Reading a nanobody interface with a YdhG-like protein

The target, a YdhG-like domain-containing protein from Bacteroidota: MSSKKVDEFLEKLEHPLKEEMMALRDTIMKVHSEITEDVKWGGPSFYYKGDIATFSLRVKDTLTLVFHQAEGLTSGSVLEPASKGKAYAKFKSLDEVEAKSKELQAVIKQWIQLRDKS

The starting binder, a nanobody (VHH) of 122 residues: EVQLVESGGGVVQPGGSLRLSCAASGFFFEYIGLYWYRQAAGIERELIASIDDDGKTNYVDSVKGRFTISRDNSENTMYLQMNSLRAEDTGLYYCASGYGPPDELDEDDFYWGQGTLVTVSS

Structure prediction before any mutation:
């Protein structure tokens, strides 16, 4: 229920944005050695002292990373606010992944800082 | 293509039992959460049971102890065993699922079956 489960999921996955997902996975996992990953609700999910975010594969032309508890996360334009304290980060291409990577990592660092204080 | 198909509905006397099935296709079945909803005449659909990809189950109070949700990943099928049926259990039963966030209850984001009718009457 760890990186092996994510690797197996990705091996089986047929999705137009699979390369983008793999790039984002690497981008997120690099932020901190204690971030863990799993596959939940049909997508890779990331954890650090609480669930950070989960990929949604519902839409074929847009890869969405759903932040479950986005209160206190104030990083830039990468997050689109959603209902009930959630937020989305959306990606349509490798170019967008590269362009948004630094802001995404800043969001993950904010999450880590918030969870370390509690 | 994603598809969910319910079966097993029918007419049963109070105190009786039925087993509903939901056959899924087009999903990575072993990785999705699965849901049973029911709709009585004149009211909105309500969630009654769920099972996640790890096999954890949740039930609303009105069905706890009487209904059991389960999944068979090798057959891409979810089940609802309904025991001790009551007249208020009458309704159209839907299975639902989707790719998405773990605590998502937004029904617009789900794929839905067409429903199977359960009638509990003497």
């Amino acid at each position: 229920m760890s990186s092996k489960k994510v690797d197996e999921f990705l091996e089986k996955l047929e999705h137009p944005l699979k390369e983008e997902m793999m790039a984002l996975r690497d981008t997120i996992m690099k932020v901190h050695s204690e971030i863990t990953e799993d596959v939940k609700w049909g997508g890779p999910s990331f954890y650090y002292k609480g669930d950070i975010a989960t990929f949604s594969l519902r839409v074929k032309d847009t890869l969405t990373l759903v932040f479950h508890q986005a209160e206190g996360l104030t990083s830039g334009s990468v997050l689109e606010p959603a209902s009930k304290g959630k937020a989305y980060a959306k990606f349509k291409s490798l170019d967008e992944v590269e362009a948004k990577s630094k802001e995404l990592q800043a969001v993950i660092k904010q999450w880590i800082q918030l969870r370390d204080k509690s | 293509e994603v598809q969910l198909v319910e079966s097993g509905g029918g007419v049963v006397q109070p105190g009786g039992s039925l087993r509903l099935s939901c056959a899924a296709s087009g999903f990575f079945f072993e990785y999705i959460g699965l849901y049973w909803y029911r709709q009585a005449a004149g009211i909105e659909r309500e969630l009654i049971a769920s099972i996640d990809d790890d096999g954890k189950t949740n039930y609303v109070d009105s069905v706890k102890g009487r209904f059991t949700i389960s999944r068979d990943n090798s057959e891409n099928t979810m089940y609802l065993q309904m025991n001790s049926l009551r007249a208020e259990d009458t309704g159209l039963y839907y299975c639902a699922s989707g790719y998405g966030p773990p605590d998502e209850l937004d029904e617009d984001d789900f794929y839905w079956g067409q429903g199977t009718l359960v009638t509990v009457s003497s």

Numbering runs sequentially along each chain and follows no antibody scheme. Every structure here is computed, and every verdict on binding comes from a predicted score rather than a measurement.

On one side of the site, binder loops CDR1 and CDR2 meet a target helix carrying K5, F9 and K12. In the middle lies a target loop with W41 and G42. Beyond it, CDR3 reaches target V66 and H68 and the positively charged target residues R58 and K86. Each candidate mutates the incumbent, the best binder so far, which is initially the starting design.

1. Q: What happens with P102->L and E104->D in CDR3? A: Predicted binding is essentially unchanged, so the incumbent stays. Binder P102 rests against target W41, and binder E104 forms a salt bridge with target K86. The mutations loosen the backbone and shorten the acid, but the candidate cannot be placed reliably, so its contacts are unknown.

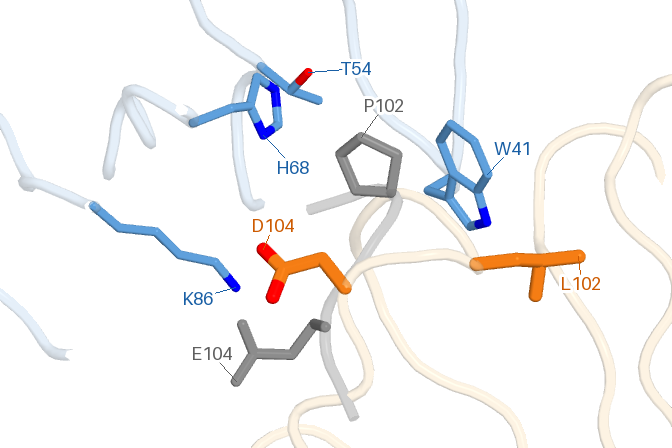
P102->L and E104->D, overlaid on the earlier pose, with old side chains gray, new ones orange, and target W41, T54, H68 and K86 blue. These views use one predicted model apiece and draw its polar contacts as dashes; the text follows the consensus of the predictions, so the two can differ.

2. Q: How does D53->W in CDR2 fare? A: It is about level with the incumbent by the score and is not kept. Binder D53 pairs with the charge of target K5, a salt bridge that tryptophan cannot make. The new pose is too uncertain to show whether anything compensates.

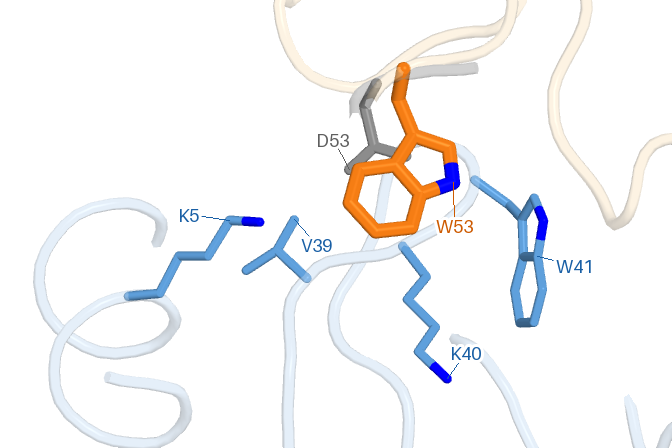
D53->W beside target K5, V39, K40 and W41.

3. Q: What does D109->W do in CDR3? A: Predicted affinity hardly moves, and D109 stays. This aspartate lies against target R58, holding it through a salt bridge and a backbone hydrogen bond. Tryptophan removes the charge, but no dependable pose emerges to explain why the outcome is neutral.

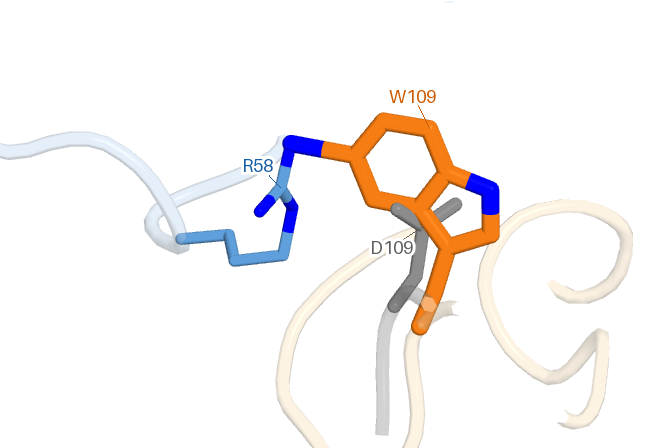
D109->W beside target R58.

4. Q: What follows from Y35->T in CDR1? A: The modelled interface is about as good as before, and the incumbent remains. Binder Y35 only grazes target W41, and threonine makes no lasting contact. Elsewhere, binder D106 gains a hydrogen bond to target S83, while binder D109 trades packing against target R58 for polar links to target K86 and Y88. The rearrangement brings no clear benefit.

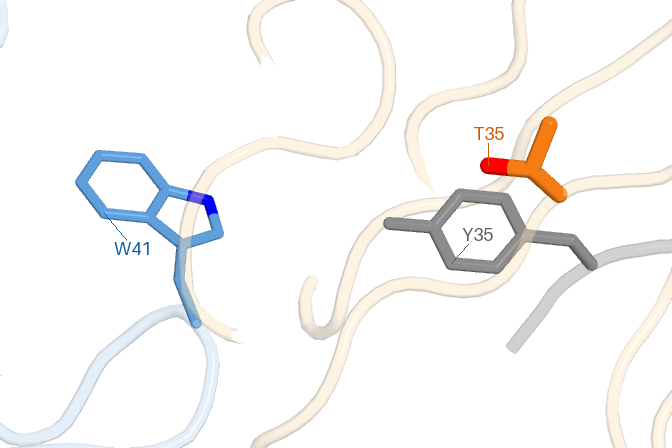
Y35->T beside target W41.

5. Q: How do G100->L and E107->D in CDR3 compare with the incumbent? A: The candidate is predicted to bind far more tightly and becomes the incumbent, carrying both mutations forward. Binder G100 makes a backbone hydrogen bond with target W41; leucine instead packs against target V66 and K86. Binder position 107 has no stable contact either way. Binder E104 gains hydrogen bonds to target H68 and K86, while binder D109 stops packing against target R58. Leucine plausibly covers nonpolar surface that glycine leaves bare, although the paired mutations prevent assigning credit.

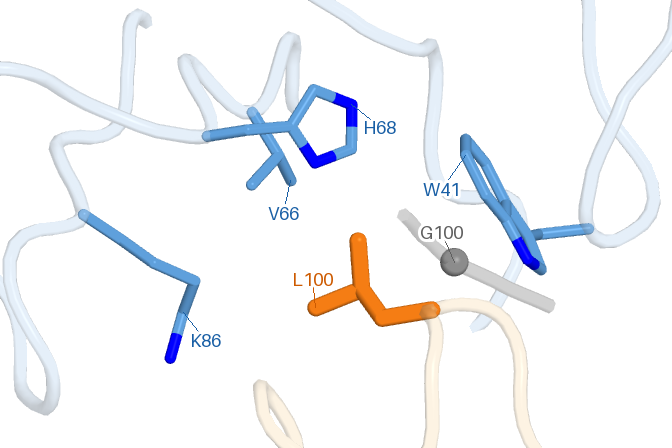
G100->L, with the binders superimposed, among target W41, V66, H68 and K86.

6. Q: What about D103->G with D108->Q in CDR3? A: Predicted affinity is much lower, and neither is kept. Binder position 103 still brushes target K84, and binder position 108 retains its backbone hydrogen bond to target R58. However, binder D106 loses its salt bridge with target K84. Removing acids near a basic surface, or loosening the loop with glycine, may be responsible.

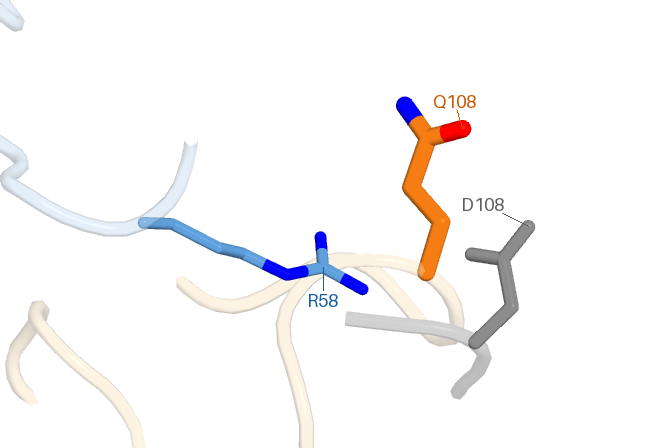
D108->Q beside target R58.

7. Q: How do E104->R and Y111->T in CDR3 affect the design? A: It is far inferior by the score and is dropped. Binder E104 packs against target H68 and hydrogen-bonds to it. Arginine turns to target Q69 and the backbone of target K84, keeping the backbone bond to target K86. Threonine gives up the contact of binder Y111 with target R58. These losses, and a positive charge among lysines, may outweigh a new salt bridge from binder D109 to target K86.

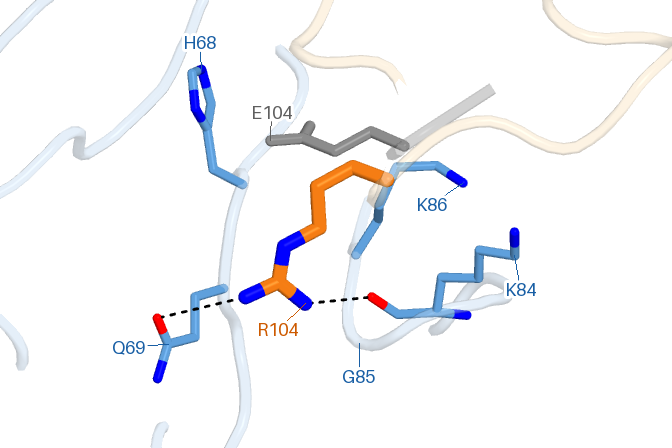
E104->R among target H68, Q69, K84, G85 and K86.

8. Q: What comes of E30->S and Y31->N in CDR1? A: Predicted binding is sharply reduced, so the incumbent holds. Binder E30 forms a salt bridge with target K12. Binder Y31 nestles against target K5, F9 and V39, with backbone hydrogen bonds to target W41 and G42. Small, neutral replacements probably sacrifice both charge pairing and packing, though there is no trustworthy pose to confirm it.

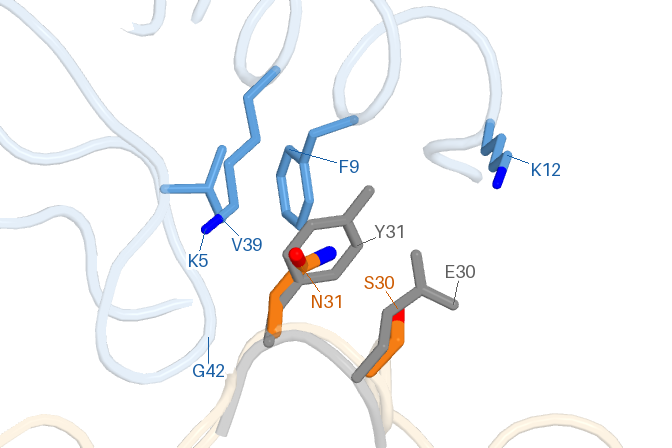
E30->S and Y31->N near target K5, F9, K12, V39 and G42.

9. Q: What if E30->W in CDR1 accompanies D106->Q in CDR3? A: The modelled interface deteriorates greatly, and both are discarded. In the incumbent, binder E30 pairs with target K12, while binder D106 hydrogen-bonds to target S83 and pairs with target K84. Each mutation removes an acid facing a lysine, a plausible cost, but the candidate's placement is uncertain.

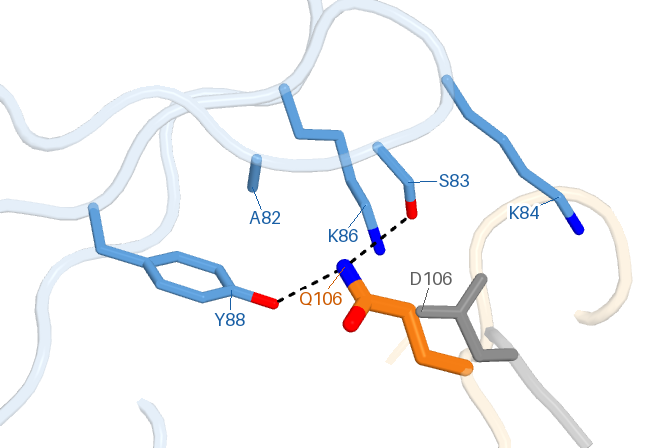
D106->Q near target A82, S83, K84, K86 and Y88.

10. Q: Where do L100->G and P101->E in CDR3 lead? A: This candidate is predicted to bind far more weakly and is set aside. Glycine removes the side chain lying against target V66 and K86, and glutamate replaces the rigid ring resting on target W41. Lost nonpolar contact and a floppier loop are likely causes, though no reliable pose is available.

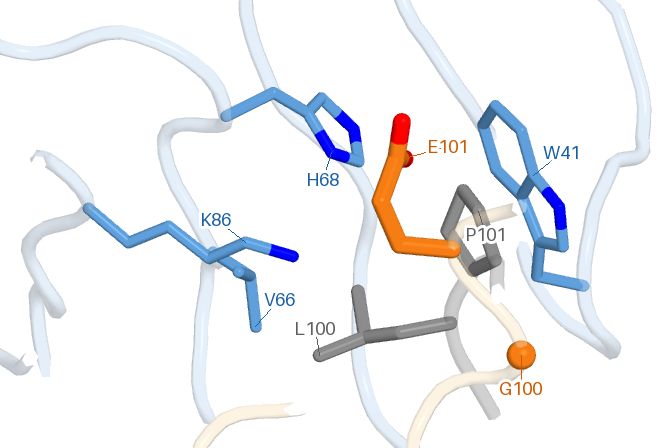
L100->G and P101->E among target W41, V66, H68 and K86.

11. Q: What does Y31->F in CDR1 do alone? A: Predicted affinity is far lower, and tyrosine stays. Phenylalanine retains the ring that meets target K5, F9 and V39, and lacks only the hydroxyl. The incumbent's hydrogen bonds to target W41 and G42 use the backbone, so its contacts do not explain the drop. The candidate's own pose is unresolved.

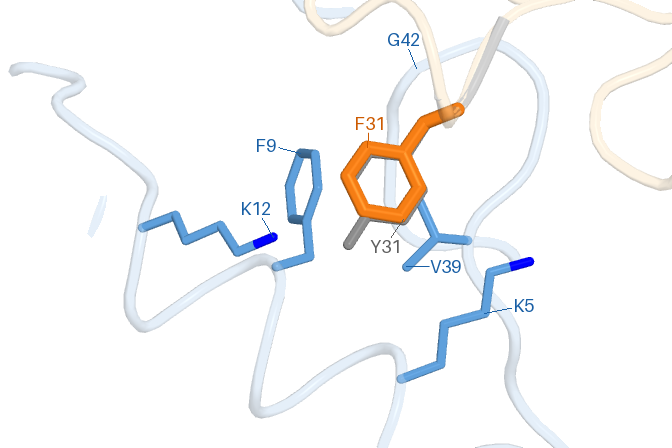
Y31->F, overlaid on the earlier pose, near target K5, F9, K12, V39 and G42.

12. Q: What is the effect of G33->P in CDR1? A: The modelled interface improves greatly, making this the incumbent. Glycine has no persistent target contact, whereas proline packs against target W41. This lone mutation earns the credit, probably by covering the aromatic ring and stiffening CDR1. The gain comes even though binder D54 now sits near the like charge of target D38.

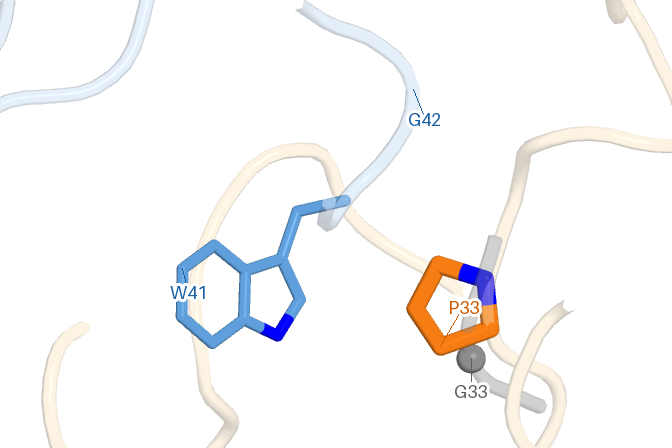
G33->P beside target W41 and G42.

13. Q: How does Y31->F fare with binder P33 in place? A: Predicted binding is about unchanged, and the incumbent keeps tyrosine. Phenylalanine preserves the packing against target K5, F9 and V39 and the backbone bond with target G42, and also touches target E8. Binder Y99 gains contact with target S56, while binder E30 approaches the like charge of target E8. Compared with candidate 11, this suggests that proline steadies the loop enough to tolerate either ring.

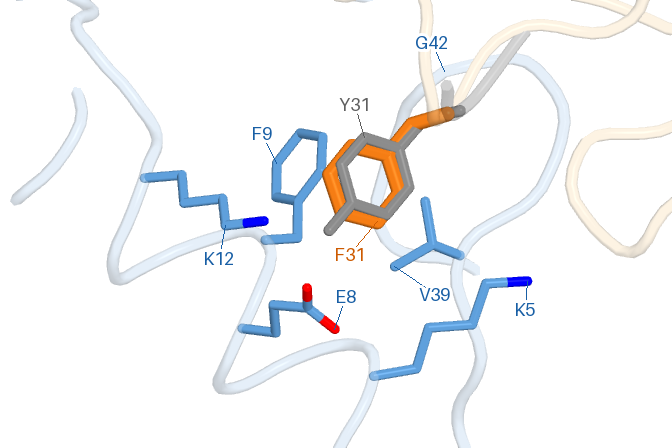
Y31->F near target K5, E8, F9, K12, V39 and G42.

14. Q: What results from D106->I and Y111->F in CDR3? A: By the score the pair is far inferior, and it is not adopted. Isoleucine loses the hydrogen bond to target S83 and the salt bridge with target K84, and binder E104 stops packing against target H68. Binder F111 meets target R58 more fully than tyrosine does here. The lost polar contacts seem the likelier cause, though neither mutation is tested alone.

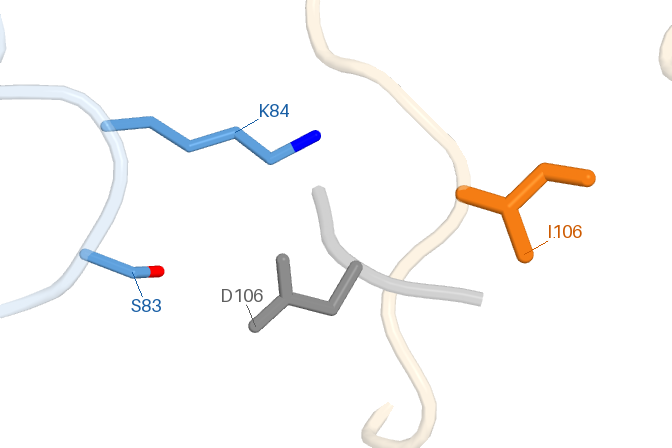
D106->I beside target S83 and K84.

15. Q: How does the design respond to P101->N and D108->Y in CDR3? A: Predicted binding is greatly reduced, leaving the incumbent in place. Binder P101 lies on target W41, and the backbone of binder D108 hydrogen-bonds to target R58. The new contacts cannot be determined. Candidates 6 and 10 also suffer when one of these positions changes, always with another mutation, so either could matter.

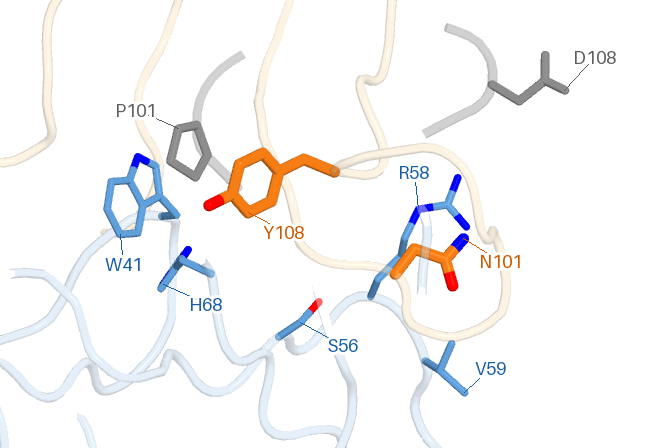
P101->N and D108->Y, overlaid on the earlier pose, near target W41, S56, R58, V59 and H68.

16. Q: What about F28->L in CDR1 with D109->E in CDR3? A: Predicted affinity is higher, and both enter the incumbent. Leucine keeps the contacts with target F9 and K12 and adds target L13. Where binder D109 only skims target R58, glutamate packs against it, forms a salt bridge with target K86 and hydrogen-bonds to target Y88. Binder Y99 also gains contact with target S56. The longer acid's reach may help, but so may the leucine's fit.

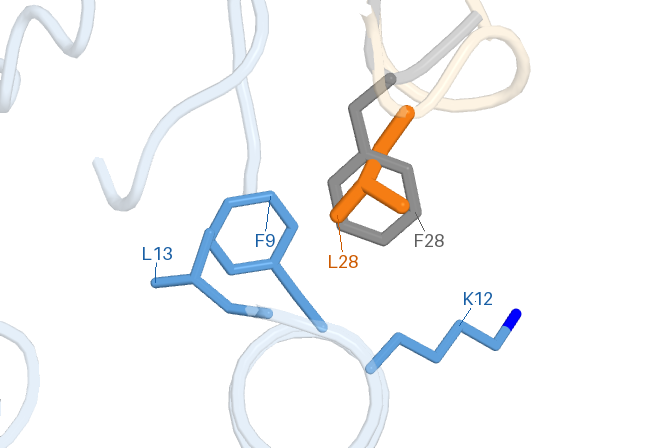
F28->L beside target F9, K12 and L13.

17. Q: What do D106->Y and Y111->E in CDR3 bring? A: The candidate is predicted to bind much more weakly and is rejected. Binder Y106 lies against target S83 and K84 but lacks the hydrogen bond to that serine. Binder E111 replaces ring packing on target R58 with a salt bridge. Packing is also lost between binder Y99 and target G42, and between binder E109 and target R58. The new contacts apparently cannot repay these losses.

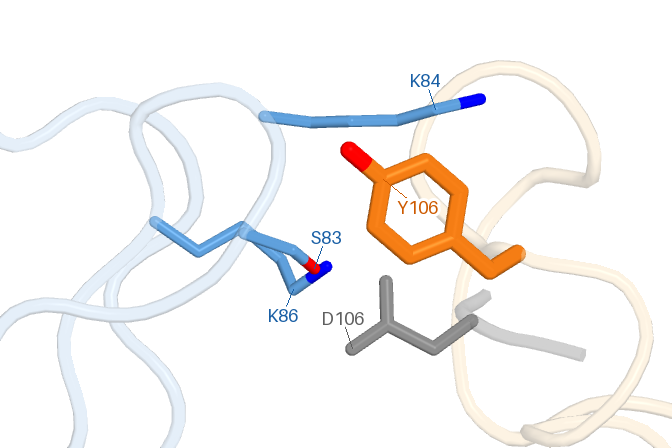
D106->Y near target S83, K84 and K86.

18. Q: What happens with D103->W and E109->W in CDR3? A: The modelled interface deteriorates sharply, so both acids stay. Binder position 103 remains at the fringe of target K84. Binder W109 spreads over target S56, R58, V66 and Y88, but forfeits the salt bridge with target K86 and the hydrogen bond to target Y88. Binder Y99 loses its packing against target G42 and S56. Bulk seems a poor substitute for charge in this incumbent, although tryptophan at 109 is neutral in the starting design.

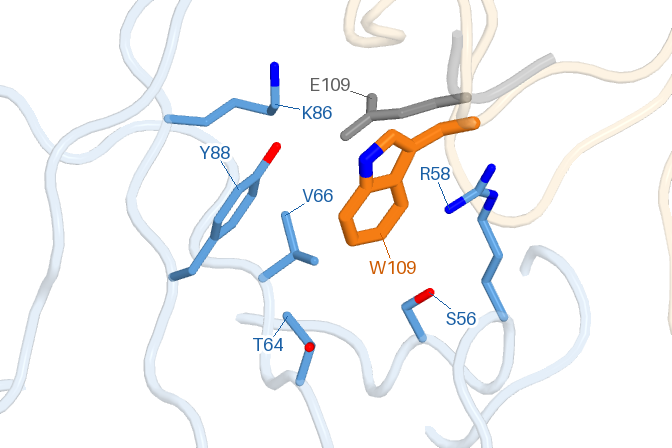
E109->W among target S56, R58, T64, V66, K86 and Y88.

19. Q: How does L100->Y in CDR3 compare? A: It is inferior by the score, and leucine stays. Tyrosine keeps contact with target V66, adds target W41, T54, H68 and K86, and makes hydrogen bonds to target H68 and, through its backbone, target S56. Binder D103 gains a salt bridge with target K84. However, binder P101 shifts from target W41 to target K86, and binder E104 loses its hold on target H68. The larger ring probably displaces neighbours whose contacts are worth more than its own.

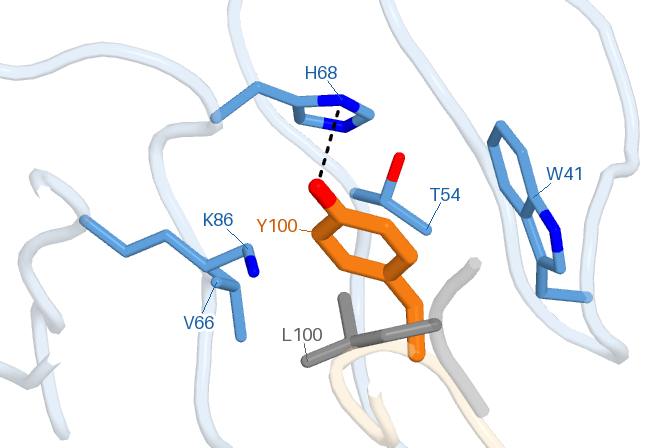
L100->Y among target W41, T54, V66, H68 and K86.

The overall best is candidate 16, which carries F28->L, G33->P, G100->L, E107->D and D109->E. It has a confidently modelled interface and is predicted to bind far more tightly than the starting design.

Its sequence: EVQLVESGGGVVQPGGSLRLSCAASGFLFEYIPLYWYRQAAGIERELIASIDDDGKTNYVDSVKGRFTISRDNSENTMYLQMNSLRAEDTGLYYCASGYLPPDELDDDEFYWGQGTLVTVSS

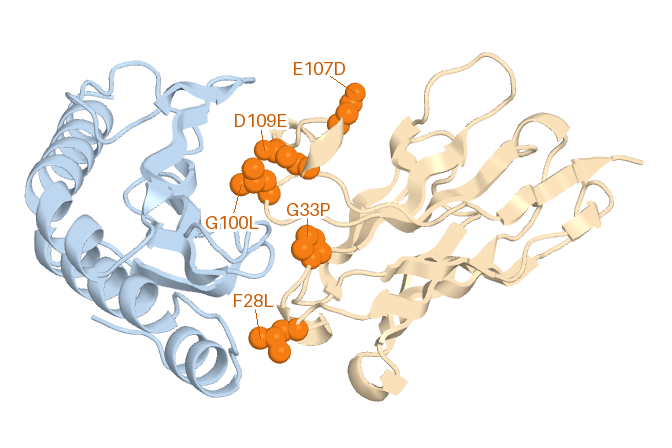
The final complex, with the target pale blue, the binder pale orange and side chains that differ from the start as orange spheres.

What does this target want from a binder? The predictions favor a compact nonpolar centre, with binder P33 and P101 against target W41, binder L100 on target V66, and binder Y99 across target G42, S56, L57 and R58. Of these, only P33 has its benefit isolated as an added mutation. Along the target helix, the favored design has a hydrophobic side chain at binder position 28 and an aromatic ring at 31, where tyrosine is the safer choice and, in the final model, hydrogen-bonds to target K12.

Around that centre, the predictions favor acids. Binder E30 pairs with target K12, and binder D53 and D54 with target K5. Binder E104 bonds to target H68, binder D106 to target S83, and binder E109 to target K86 and Y88, while the ring of binder Y111 rests on target R58. Much of this evidence comes from paired mutations, so it supports the pattern more firmly than any single residue. The predictions discourage stripping or reversing the CDR3 charges, replacing binder P101 with a polar residue, and adding bulk that gains contacts at its neighbours' expense.